# Fitting a minibinder to cobalamin adenosyltransferase

This site on bacterial cobalamin adenosyltransferase poses a mixed chemical problem. Its helices expose alanines and larger hydrophobic side chains among charged ones, so a binder has to cover greasy surface without stranding a charge away from water.

Target sequence: MQSVIVKKSISAELADMIIKSAIAAAIAVKKYMVIAIVDESGHLKTFHRMDGSALISIEVAQIKAYSAVANAWGFATHEIFEQSQKSPATKVGIPLLPNYTVLGGGFPIRVDGNIVGGIGVSGGSIEEDISIAQAALEIIK

Starting 75-residue minibinder: MSEELLRFLRDFERFVRNEAARRLLERLIRILEDGTDAEDVADDAEREASSPAEKILAVLVEFQLDTLRRRDLLN

All structures here, and every gain, loss or tie, were computed rather than measured. Target residues are labelled as such, and all others belong to the binder.

## Helix 1 and helix 4

The first variant was D11R/E39Q. D11, on helix 1, only grazed target M17, and E39, on helix 3, had no steady contact. Carrying both substitutions, the binder was predicted to improve on the start, and it became the running best. R11 lay against target M17 while Q39 stayed uninvolved, so arginine's longer reach may have helped.

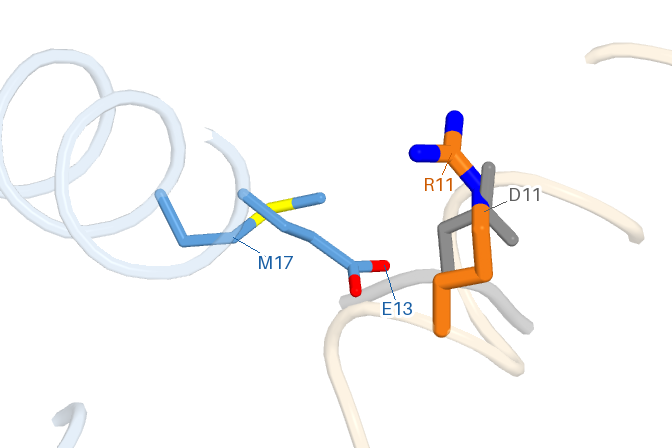
D11R near target E13 and M17, with the old side chain gray, the new one orange and target residues blue. Only one of the repeated predictions is pictured each time, with dashes for its possible hydrogen bonds; the discussion ignores those that don't recur across predictions.

F12H/I56F changed F12, which rested on target M17, and helix 4's I56, which met target A24, A25 and I139. Under this change, the running best was predicted to remain the far better binder. No reliable bound structure emerged. A polar ring at 12 or excess bulk at 56 could have been responsible.

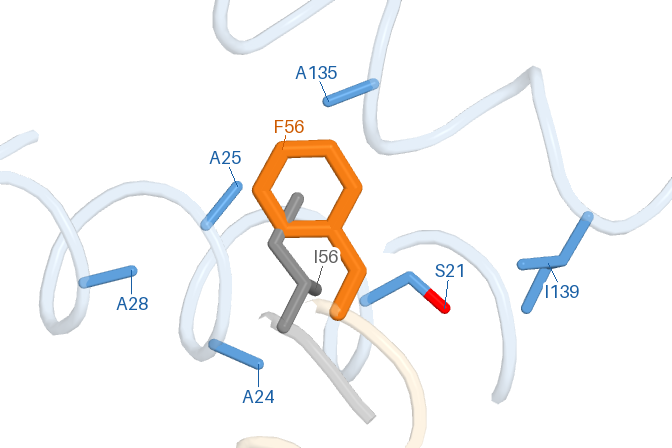
I56F among target S21, A24, A25, A28, A135 and I139.

In F8M/R11S/R14L/R17Q, F8 had covered target M17 and K20, R11 had touched target M17, and R14 had paired with target E13. Loop residue R17 had run along target I139 to K141. With these substitutions, the binder was expected to bind much less tightly. It could not be placed confidently, perhaps because so many contacts changed together.

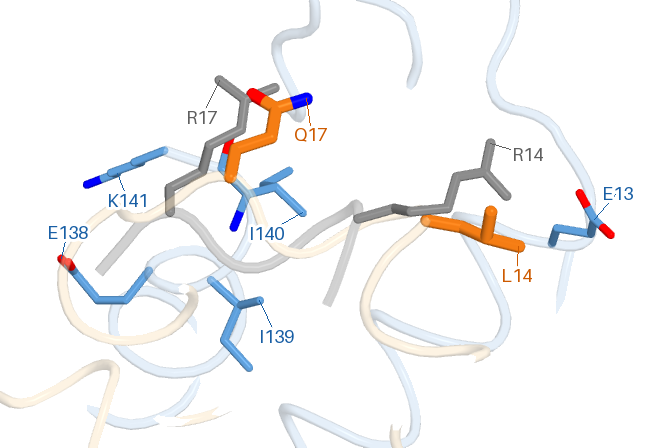
R17Q and R14L with target E13 and E138 to K141.

Next came E19P/I56V/F63V/Q64E. E19 had no steady contact, I56 met target A24, A25 and I139, F63 covered target I23 and I27, and Q64 brushed target K20. Carrying this set, the binder improved in modelled binding and became the running best. E64 formed a salt bridge with target K20, V56 sat against target S21, A25 and I139, and V63 only grazed target I27. The new charge pair plausibly outweighed the lost aromatic contact, though no substitution was tested alone.

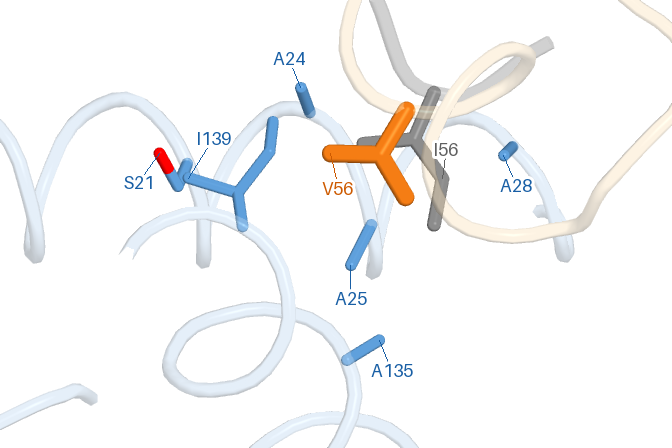
I56V among target S21, A24, A25, A28, A135 and I139.

## Position 15 and the adjoining loop

F15A/R17N replaced a ring spanning target E13, L14 and M17 and an arginine now paired with target D112. Here the running best was computed to be the better binder. A15 reached only target M17, and N17 lost the salt bridge despite gaining a hydrogen bond to the backbone of target I140. Both losses probably mattered.

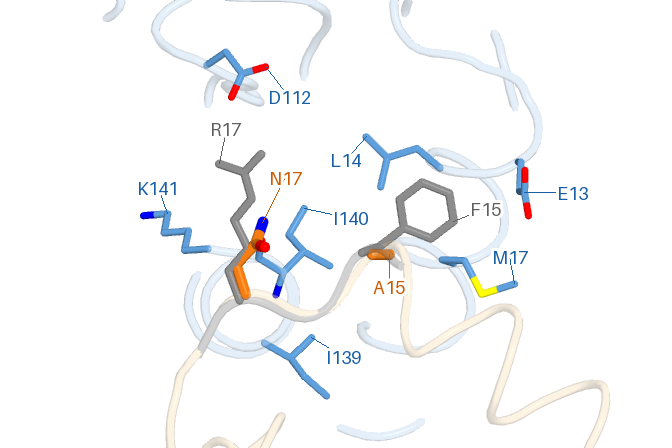
R17N and F15A with target E13, L14, M17, D112 and I139 to K141.

F15W/N18R/V56F/L60N changed that same ring along with N18, which hydrogen-bonded to target E138, I139 and K141. V56 had touched target S21, A25 and I139, and L60 had touched target K20 and S21. This variant was expected to bind far less tightly, and it had no dependable placement. Phenylalanine at 56 had now twice accompanied that result, suggesting crowding.

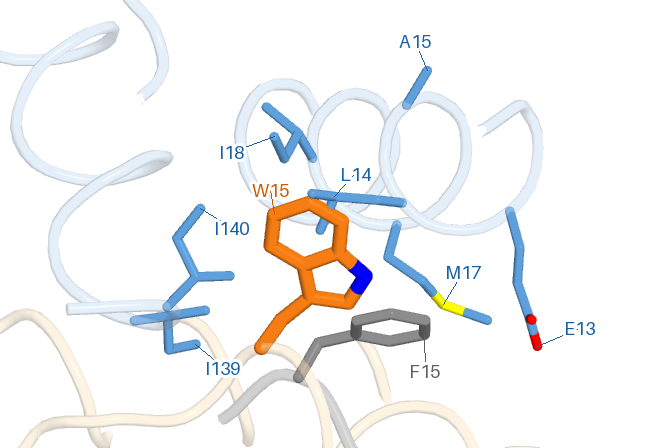
F15W, laid onto the earlier design's pose, near target E13, L14, M17, I139 and I140.

F15R/R17Q/A53M/L57A altered F15's contact with target E13, L14 and M17 and R17's bridge to target D112, plus two residues that skimmed target I139. Carrying it, the binder was greatly impaired in predicted binding. M53 reached target A135 and E138, and R15 still touched target L14 and M17. However, the salt bridge disappeared, as did N18's hydrogen bonds to target E138 and I139, suggesting a poorly seated loop.

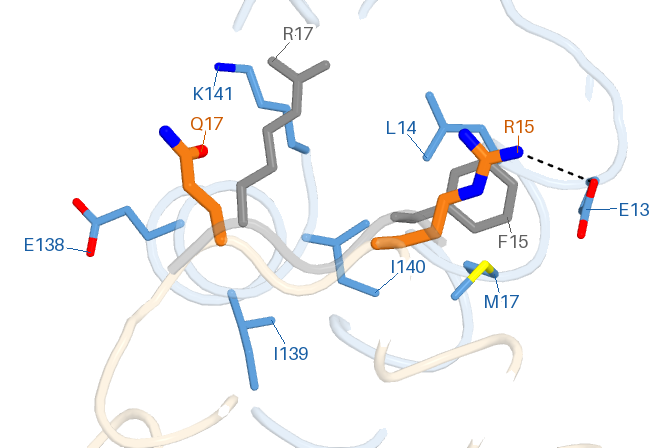
F15R and R17Q with target E13, L14, M17 and E138 to K141.

## The rings around target M17

In R11M/F12Q, R11 had lightly touched target E13 and M17, while F12 had spanned target M17 and I139. The running best was predicted to stay far ahead. M11 made no steady contact, Q12 only grazed target M17, and both F8 and E64 lost their target contacts. F12 may therefore help position its neighbours.

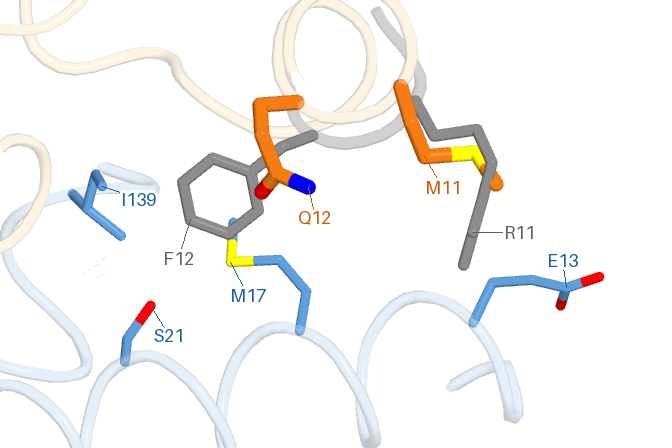
F12Q and R11M with target E13, M17, S21 and I139.

R11F/F12L/R14N/L57N changed the same two residues, plus R14, the partner of target E13, and L57, which skimmed target I139. With it, much weaker binding was expected. No trustworthy complex was available to explain why, but keeping position 12 hydrophobic did not suffice in this combination.

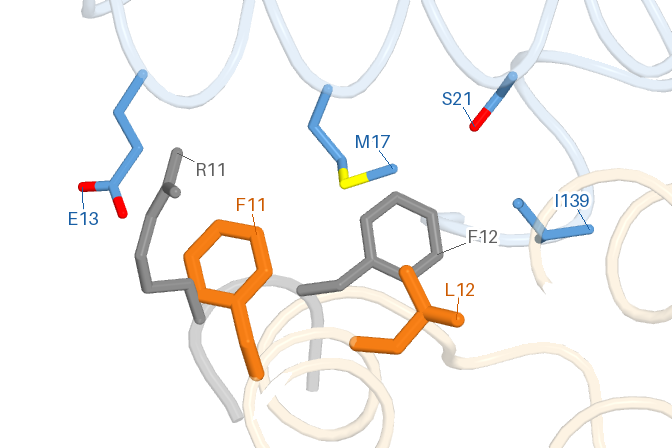
F12L and R11F with target E13, M17, S21 and I139.

F8Y/V63A altered the ring over target M17 and K20 and the valine grazing target I27. Carrying the pair, the binder was severely impaired in modelled binding. Y8 only brushed target K20, A63 lost contact, and E64's salt bridge broke. The added hydroxyl may have displaced the ring, although trimming position 63 could also have contributed.

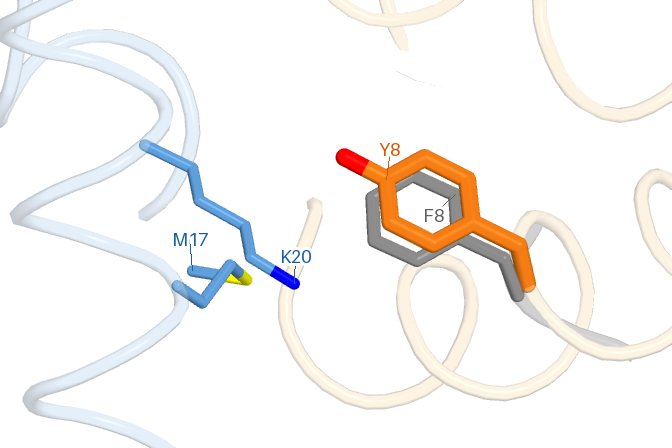
F8Y beside target M17 and K20.

## The target's acidic edge and helical face

R17K/A53K changed the arginine paired with target D112 and an alanine just touching target E138 and I139. The running best was computed to remain the better binder. K53 gained a salt bridge to target E138, but the one to target D112 vanished, and K17 and N18 both lost backbone bonds to target I139. The new pair apparently could not repay the loop's losses.

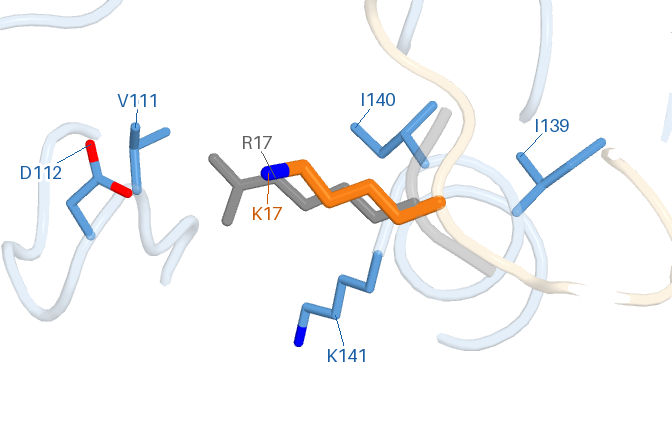
R17K with target V111, D112 and I139 to K141.

In Q39E/E54T/L60I/D72A, only L60 had steady contacts, with target K20 and S21. This variant was expected to bind about as tightly as the running best, and it was not kept. I60 met target S21 and A24, suggesting that a similar aliphatic side chain could serve.

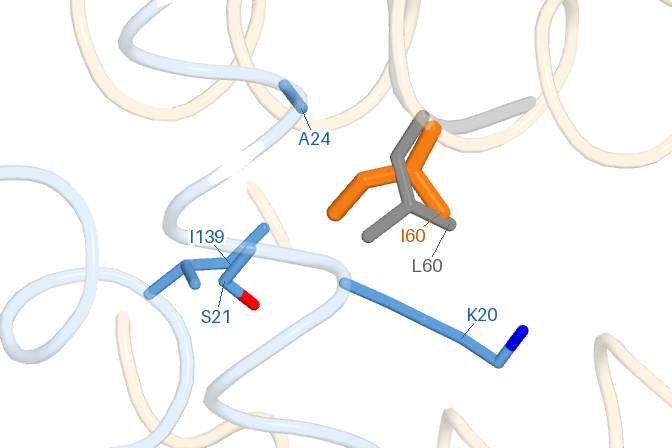
L60I with target K20, S21, A24 and I139.

R14H/N18D/L60S replaced R14, paired with target E13, N18, hydrogen-bonded to target E138 and the nearby backbone, and L60, against target K20 and S21. Carrying these, the binder was heavily impaired in predicted binding. H14 lost its partner, S60 made only glancing contacts, and D18 sat close to target E138, where like charges probably repelled.

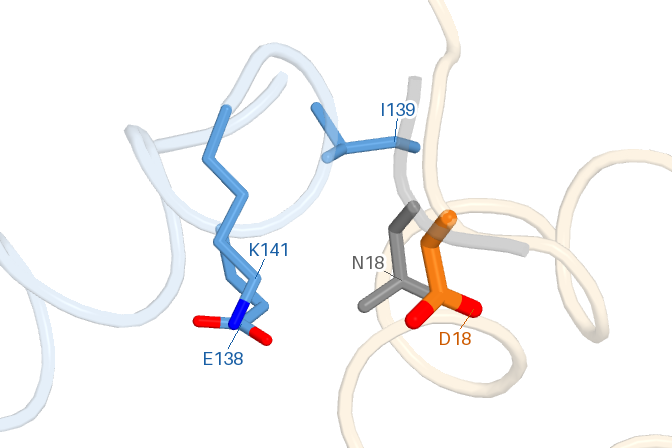
N18D with target E138, I139 and K141.

## The patches at target L14 and A135

F12I/F15Y changed two rings on target M17, with F12 also touching target I139 and F15 also touching target E13 and L14. The running best was predicted to bind far better. Y15 kept its contacts and added a hydrogen bond to target E13, but I12 missed target I139 and F8 left target M17. A loosened aromatic cluster was a plausible cause.

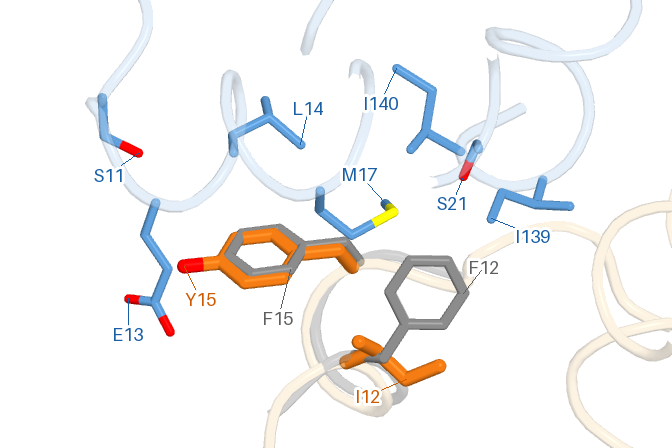
F15Y and F12I with target E13, L14, M17, S21 and I139.

L25I/I31Q/P52T involved three residues without steady target contacts, two on helix 2 and one on helix 4. With it, the binder was expected to bind more tightly, and it became the running best. T52 and V56 now met target A135, and A53 settled against target E138. Helix 4 may have seated more closely, though the helix 2 substitutions could have contributed indirectly.

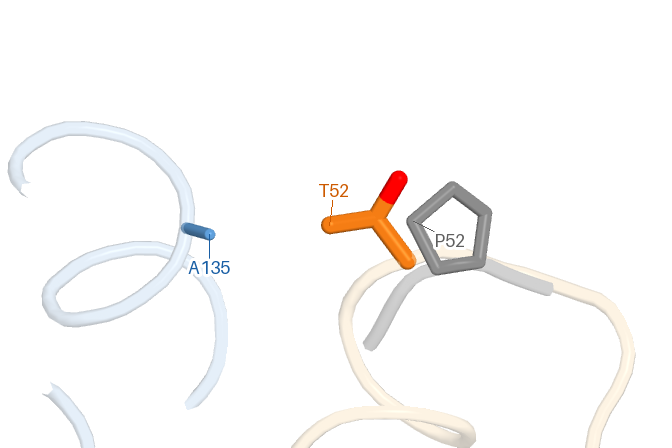
P52T beside target A135.

In F15Y/V59K/L60F/E64D, F15 had covered target E13, L14 and M17, V59 had met target A24, I27 and A28, and L60 and E64 had engaged target K20. Carrying this set, the binder was greatly impaired in computed binding. Y15 again hydrogen-bonded to target E13, and K59 and F60 kept the old contacts, but D64 lost the salt bridge. A shorter acid and a charge on a nonpolar patch were likely costs, and tyrosine remained suspect.

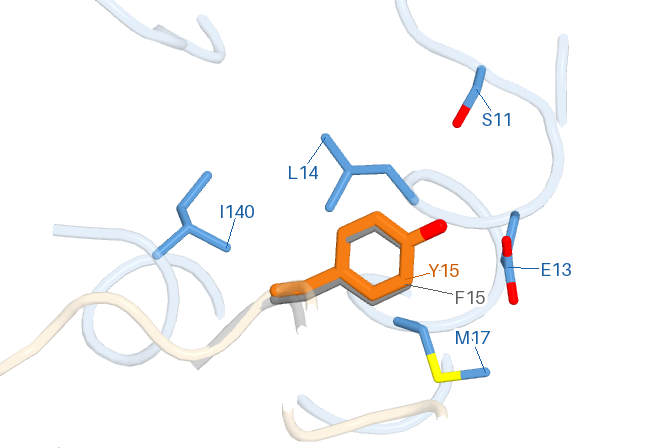
F15Y with target S11, E13, L14, M17 and I140.

## The whole interface

The overall best carried D11R/E19P/L25I/I31Q/E39Q/P52T/I56V/F63V/Q64E and was predicted to bind far better than the start, with a confidently modelled interface.

Final sequence: MSEELLRFLRRFERFVRNPAARRLIERLIRQLEDGTDAQDVADDAEREASSTAEKVLAVLVEVELDTLRRRDLLN

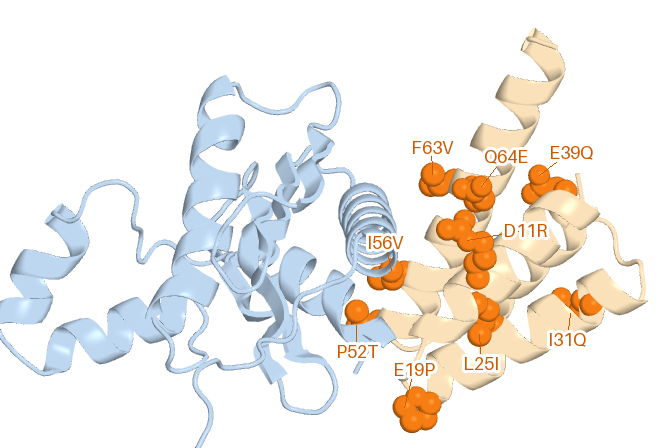
The final complex, with the target pale blue, the binder pale orange and side chains that differ from the start as orange spheres.

The predictions favor phenylalanines at binder positions 8, 12 and 15 around target M17, and a loop in which R17 and N18 hydrogen-bond to the target's C-terminal backbone. Along helix 4 they favor modest side chains: threonine at 52, valines at 56 and 59, and leucine or isoleucine at 60. Complementary charges border this core, with R11 and R14 at target E13, R17 at target D112, and E64 at target K20.

They disfavor replacing those phenylalanines, adding a ring at 56, putting an acid at 18, or shortening the salt-bridging side chains. Because substitutions always came in groups, each of these single-position preferences is an inference.